Shaping a minibinder against a bacteriophage lysin domain-containing protein

The most distinctive residue at this site is a tyrosine, the last of three in a row on one loop of the target, a bacteriophage lysin domain-containing protein from bacteria. The starting design was a minibinder of 67 residues with three helices.

Target sequence, possibly a single domain of the protein: MKIDLLKYESYIKMIKNSVGSKMFRNLYLEINGKKIDATQNGKYSCAFFVSNVLLIWGLISEGHASVLSTIRDMEKSGWKKIAPDRAKAGDVIVWDKEKSSDKSYYYSREHYHNGFYIGGQKAISNSSNGKGVPIIHHWTYNNRRNIVAIYRYSKFK

Starting binder: MTEEEKMEYIADYMRKIAHPPLSELGEKAREFLEFLKKAKEEGLLPKEITEESIAEHVIEFVRYFFN

The predicted pose of the binder on its target:
């Protein structure tokens, strides 16, 4: 009798079950005695969502709040770039930068976005619009946002 | 240095320490604060960044480098 952990299948199920979850909306810092919410009720939670799902399954080394730091950890942890026409469920999508309306004093306000491909030209990513939770949507936002990279974990059984 | 050059000096440092992992987020915010204090001592701080507004600029660093 063999007993195996179905890591990939469990990972996929967790991604799909994340839809509507409030788990990723808030990350608090205290600066000069002032509590701030760094992810602003999910407005800035796309990488926080993706990276912490990856961390739960041991697919990266730690949690992140930034798309770029998540990518660096993924590359060190055995994730490989995949051509977009070869995307499969469980791959991580990186969408191109869009300008933010947020105030910035000294630097670019452009932000990458990331999420999970789930097959069928659909993705799950944390929405900054509405409730600030993971939602299912078309993987290119109906051709409104370019995919600039797709990553796959090389060591799934 | 002109005010614009001072602003770019600060922005260059922010870009160098941006996008830390969660485990380093507090450390990088403190490093930025210390950098601003040092820049003030050296006469390199733009006029827009005052002793009273330093905390707000650290908050902006945290806010705008998450994506």
């Amino acid at each position: 009798m063999k007993i195996d952990l179905l890591k990939y299948e469990s990972y996929i199920k967790m991604i799909k079950n994340s839809v509507g979850s409030k788990m990723f909306r808030n990350l608090y810092l205290e600066i000069n005695g002032k509590k701030i919410d760094a992810t602003q009720n999910g407005k800035y939670s796309c990488a926080f969502f993706v990276s912490n799902v990856l961390l739960i399954w041991g697919l990266i080394s730690e949690g992140h709040a930034s798309v770029l730091s998540t990518i660096r950890d993924m590359e060190k942890s055995g994730w490989k770039k995949i051509a977009p026409d070869r995307a499969k469920a469980g791959d991580v999508i990186v969408w191109d930068k869009e300008k933010s309306s947020d105030k910035s004093y000294y630097y670019s306000r452009e932000h990458y976005h990331n999420g999970f491909y789930i097959g069928g030209q659909k993705a799950i990513s944390n929405s900054s619009n509405g409730k600030g939770v993971p939602i299912i949507h078309h993987w290119t936002y109906n051709n409104r946002r370019n995919i600039v990279a797709i990553y796959r974990y090389s060591k799934f059984k | 240095m002109t005010e614009e050059e001072k602003m770019e000096y600060i922005a260059d440092y922010m870009r160098k320490i941006a996008h830390p992992p969660l485990s380093e987020l507090g450390e990088k915010a403190r490093e930025f604060l210390e950098f601003l204090k040092k820049a003030k001592e050296e006469g390199l701080l733009p006029k827009e960044i005052t002793e009273e507004s330093i905390a707000e600029h650290v908050i902006e660093f945290v806010r705008y480098f998450f994506n």

All structures, and whether each edit helped or hurt binding, were computed predictions that no measurement confirmed. Each variant was made by editing the running best binder and was then compared with it.

P20L with A55R ranked worse and was dropped. Binder position 20, in a loop, only grazed the target as either proline or leucine. On helix 3, an alanine that had brushed target N32 became an arginine close to target K34. Repulsion between the positive charges is a plausible cause, though the edits were not separated.

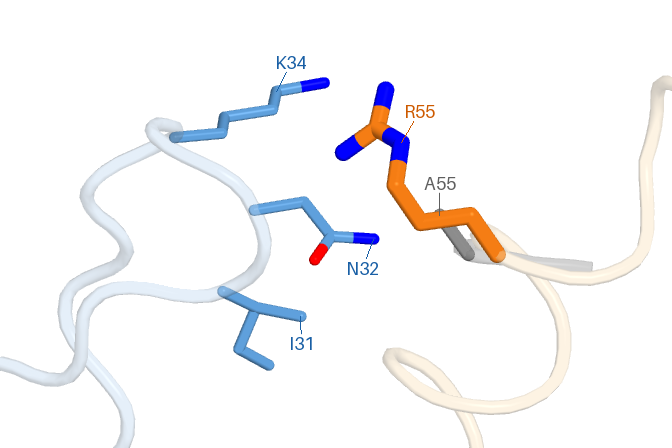
A55R beside target I31, N32 and K34, with the old side chain gray, the new one orange and target residues blue. Here and below, any dashes link polar atoms that lie close in one sampled model; the text goes by what most predictions agree on, which may be fewer bonds.

P20N with F61E ranked far worse, and the complex could not be modelled with confidence. Neither original residue had a firm target contact. A charge in place of the helix 3 phenylalanine may have disturbed the binder's own packing, or losing proline may have loosened the loop.

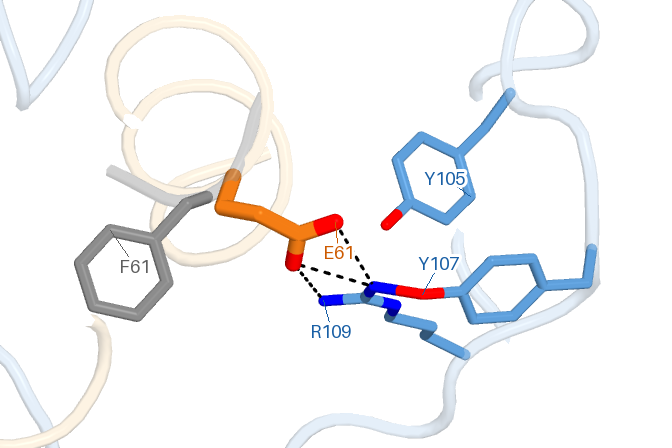
F61E with target Y105, Y107 and R109.

E8Q with M14I, both on helix 1, was predicted to bind better. E8 had no lasting partner, whereas Q8 hydrogen-bonded to target Y105. I14 lay against target Y106 and Y107, as methionine had, and binder E48 and H57 gained hydrogen bonds to those two tyrosines. The pair seems to have seated the tyrosine loop more snugly, and both edits were carried forward.

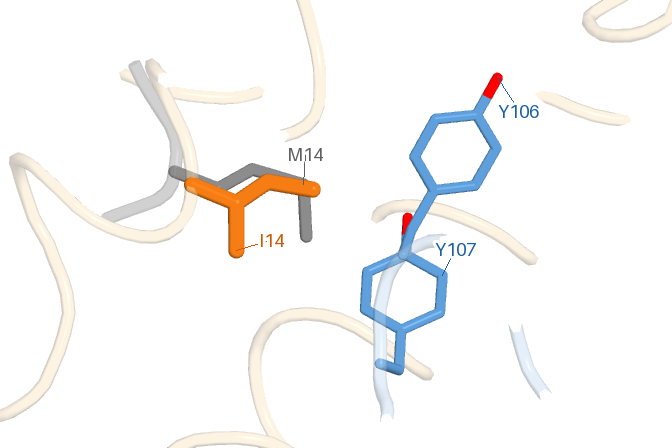
M14I with target Y106 and Y107.

I14M with F65Y was predicted to be tolerated, leaving the running best unchanged. On helix 3, F65 had only skimmed the target, while Y65 hydrogen-bonded to target S104 and rested against Y107 and R109. However, the restored methionine lost target Y107, and binder Q8 and H19 each lost a hydrogen bond. Gains and losses may have cancelled.

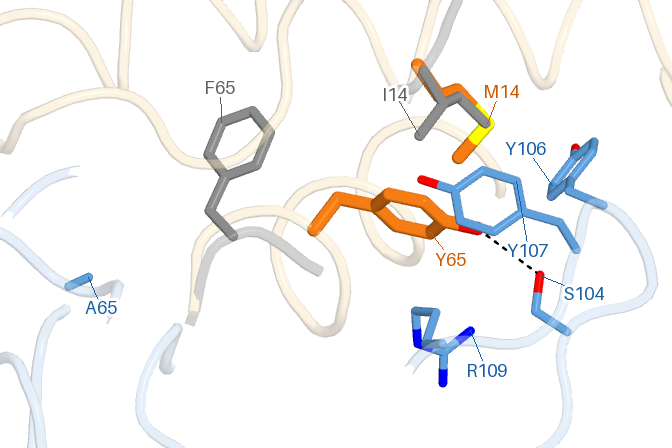
F65Y and I14M with target S104, Y106, Y107 and R109.

M7R with R63N ranked about the same and was not kept. On helix 1, R7 covered target Y105 and Y106 as methionine had, which a long arginine side chain is well suited to do. On helix 3, the shorter N63 gave up a backbone hydrogen bond to target R109 and hardly reached Q40, with no apparent net cost.

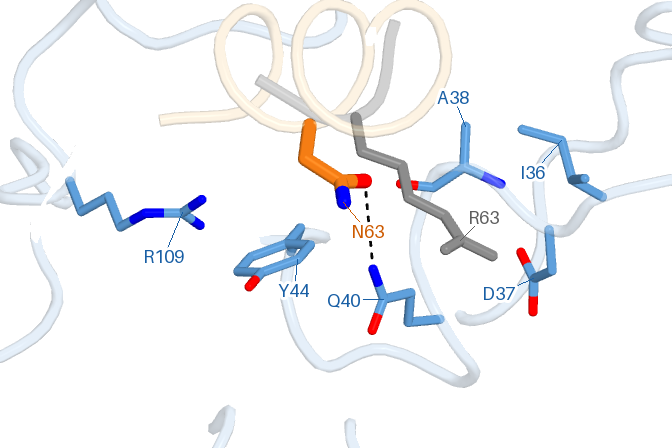
R63N with target A38, Q40 and R109.

R63Y alone was predicted to be harmless, but did not displace the running best. The ring kept the contact with target Q40 and added the hydrophobic I36, while the backbone hydrogen bond to target R109 disappeared. Position 63 apparently did not need a positive charge.

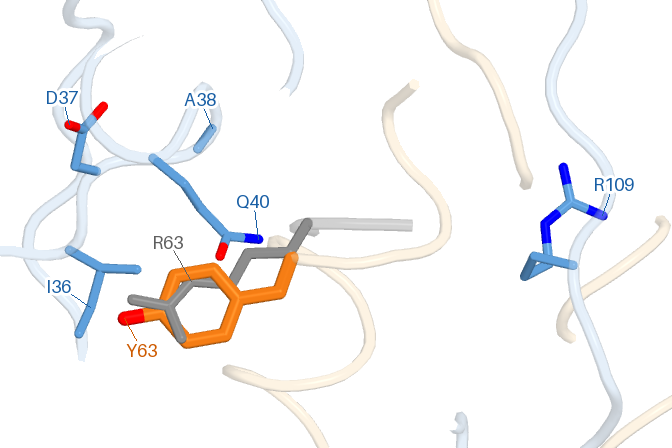
R63Y with target I36, Q40 and R109.

H19D with N67Q was predicted to be advantageous. In the binder loop, D19 kept the histidine's contacts with target S66, L68 and R72 and added a salt bridge to R109. At the binder's C terminus, Q67 stayed against target Y44 but traded contacts with C46, A65 and H111 for hydrogen bonds to the Y107 backbone and to R109. The backbones of binder Y64 and F65 also bonded to that arginine. Engaging target R109 may explain the gain, though neither edit can take sole credit. Both joined the running best.

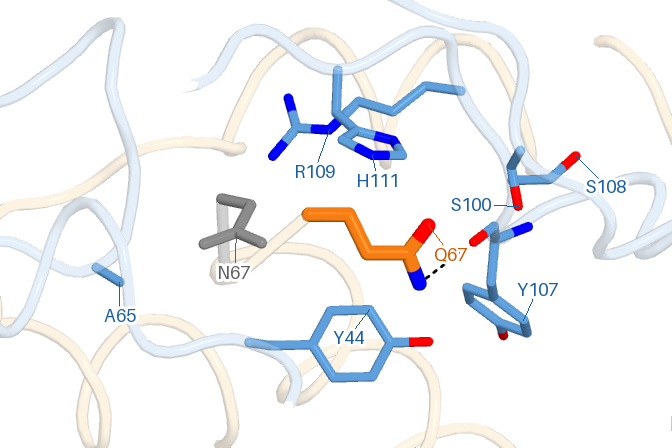
N67Q with target Y44, Y107, R109 and H111.

A55E ranked level with the running best and was left behind. Where alanine had made only faint contact, glutamate hydrogen-bonded to target N32 and formed a salt bridge with K34. That charge suits the lysine better than the earlier arginine did, but exposed ion pairs often barely repay the cost of shedding water, which may be why nothing was gained.

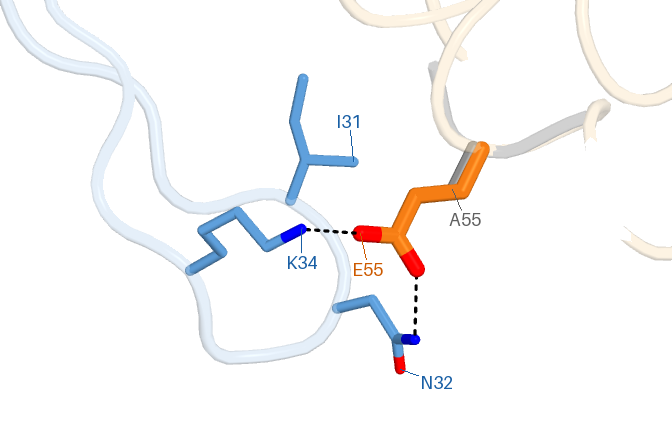
A55E with target I31, N32 and K34.

F61I with Y64L, both on helix 3, was predicted to be tolerated and was not adopted. I61 settled against target Y107, which phenylalanine had only brushed. L64 preserved the tyrosine's contacts with target Y107 and R109, including the backbone hydrogen bond. Aliphatic side chains seemed able to stand in for both rings.

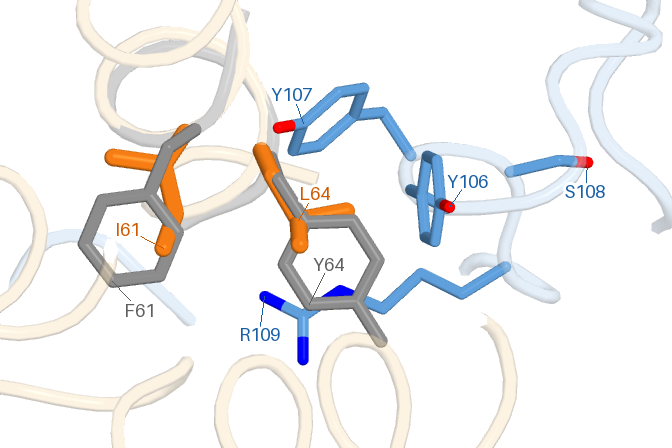
Y64L and F61I with target Y106, Y107, S108 and R109.

P20L with V62F was predicted to be severely damaging, and no reliable binding arrangement emerged. P20 had been peripheral, whereas V62 on helix 3 had sat against L29 on a target strand. Phenylalanine may have been too bulky there, but P20L had also appeared in an earlier losing pair and could share the blame.

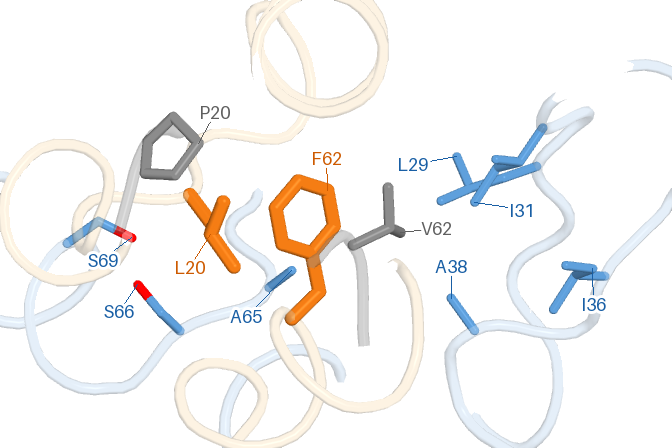
P20L and V62F with target L29, I31, I36, A65 and S69.

F32M with F66W was predicted to bind worse. Position 32 on helix 2 stayed at the fringe of target Y107. F66 on helix 3 had nestled among target L27, A38, T39 and A65, but tryptophan retained only the alanines. The larger ring probably fitted this patch poorly, although an effect of M32 cannot be excluded.

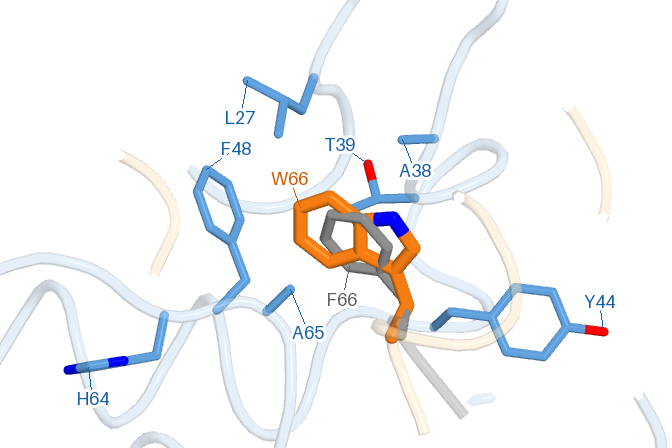
F66W with target L27, A38, T39 and A65.

P20I with F65E made no clear difference to the ranking, so the running best stood. Unlike proline, I20 made a backbone hydrogen bond to target S69. E65 lost the backbone bond that F65 had made to target R109 and formed no salt bridge in return. Proline was evidently replaceable, at least in this combination.

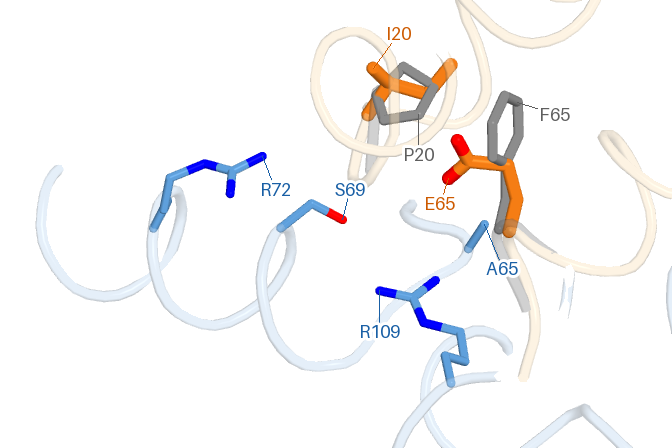
P20I and F65E with target A65, S69, R72 and R109.

R63S was predicted to be harmful. Serine scarcely reached target Q40, which arginine had leaned on, and binder F65 and Q67 lost hydrogen bonds to the target loop carrying Y107 and R109. Yet asparagine had also withdrawn from Q40 in a tolerated pair, on an earlier background, so the contacts do not fully explain this result.

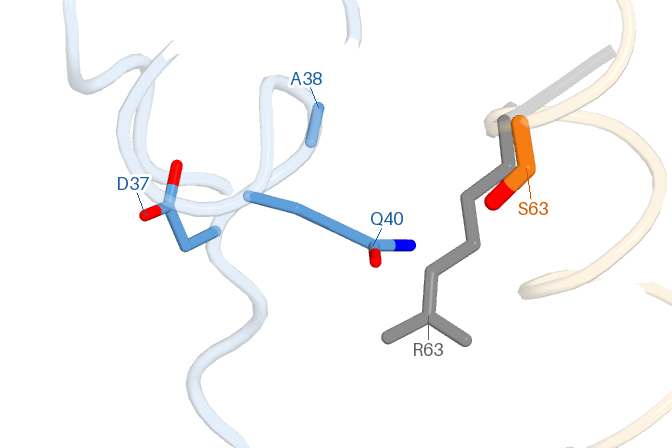
R63S with target D37, A38 and Q40.

L22N with F65Q ranked far worse and gave no trustworthy model of the complex. L22, on helix 2, had been tucked against target F48, G63, H64 and A65, while F65 had contributed a backbone hydrogen bond. Since position 65 had accepted tyrosine and glutamate in other pairs, putting a polar amide in the leucine's place is the likelier cause.

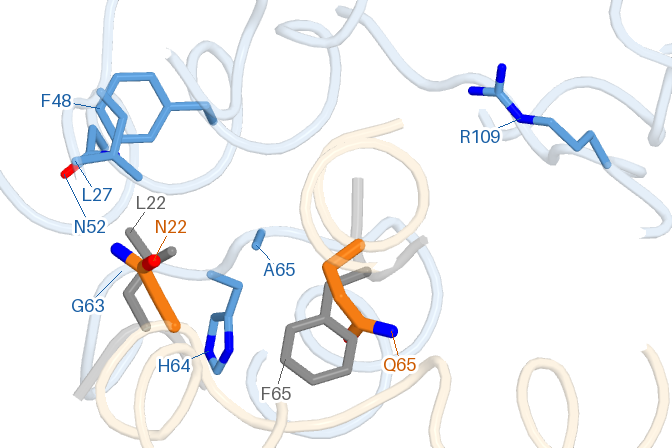
L22N and F65Q with target F48, G63, H64, A65 and R109.

I14F was inferior by the score. Isoleucine had touched both target Y106 and Y107, whereas phenylalanine lay against Y107 and R109. On helix 3, binder H57, V58 and R63 all lost contacts, suggesting that the bulky ring shifted the binder in a way that isoleucine and methionine did not.

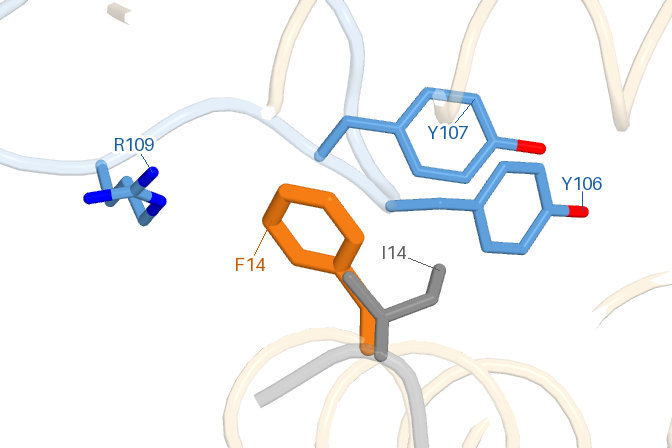
I14F with target Y106, Y107 and R109.

A18Q was predicted to be helpful and entered the running best. The loop alanine had no consistent target contact, but glutamine was long enough to lie along target R72. Binder R63 also gained a hydrogen bond to the backbone of target D37, while binder F65 and Q67 lost their backbone bonds to target R109. This gain belongs to a single edit, plausibly through its added reach.

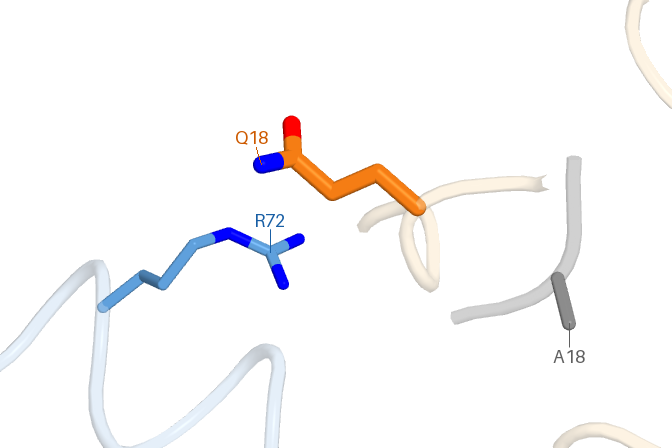
A18Q with target R72, the old binder laid onto the new pose.

E60Q was predicted to be neutral and was not retained. It removed a helix 3 negative charge near target D102 while preserving contact with target Y107. The repulsion was perhaps too weak or too well screened by water to matter.

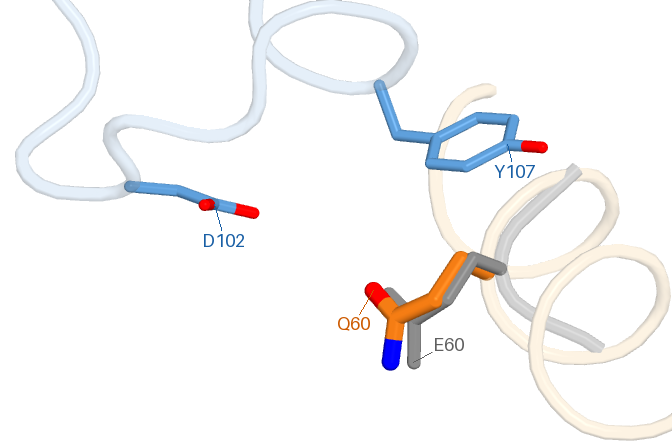
E60Q with target D102 and Y107.

L22K was predicted to bind far worse. Lysine kept the backbone hydrogen bond with target G63 but lost all of the leucine's packing against L27, F48, G63, H64 and A65. Binder Q8 and E48 also lost their hydrogen bonds to the target tyrosines. Consistent with the asparagine variant, this suggests that the pocket needs a hydrophobic occupant.

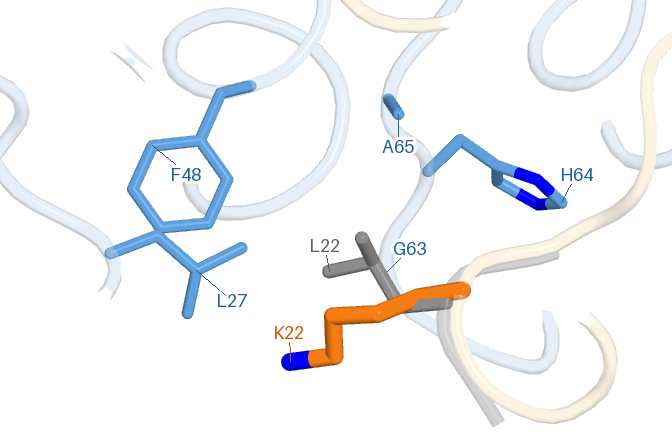
L22K with target L27, F48, G63, H64 and A65.

The best design overall was the A18Q variant, which also carried E8Q, M14I, H19D and N67Q. It ranked far better than the start, and its interface was predicted with confidence.

Final binder: MTEEEKMQYIADYIRKIQDPPLSELGEKAREFLEFLKKAKEEGLLPKEITEESIAEHVIEFVRYFFQ

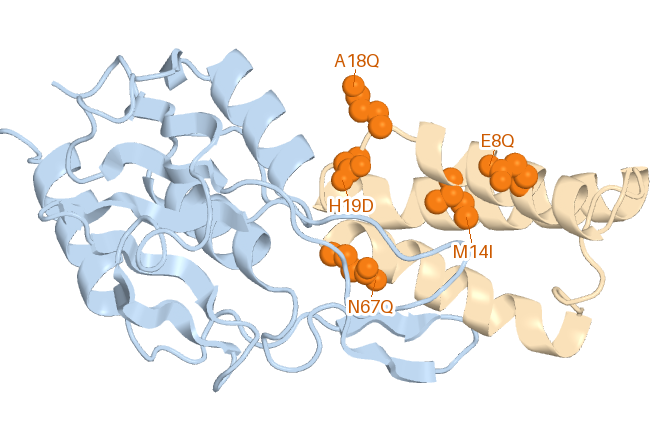
The whole final complex, with the target pale blue, the binder pale orange and side chains that differ from the start as orange spheres.

For this target, the predictions favor hydrophobic anchors of a fitting size. The clearest is binder L22, in the pocket around target L27 and F48. Binder F66 against target A38 and T39, and V62 against target L29, also look worth preserving, though they were changed only in pairs. The target's Y105 to Y107 loop is best met by a broad, largely nonpolar surface with hydrogen-bonding partners, including binder I14 together with Q8.

Around those anchors, the predictions favor polar side chains: binder Q18 reaching target R72, and the combination of D19, paired with target R109, and Q67. Binder positions 7, 60, 64 and 65 appear more forgiving, and an extra salt bridge at 55 brought no predicted gain. The changes to avoid are a charged or polar residue at 22, phenylalanine at 14 and serine at 63. With less certainty, the predictions also disfavor larger side chains at 62 and 66, a negative charge at 61 and a positive charge facing target K34.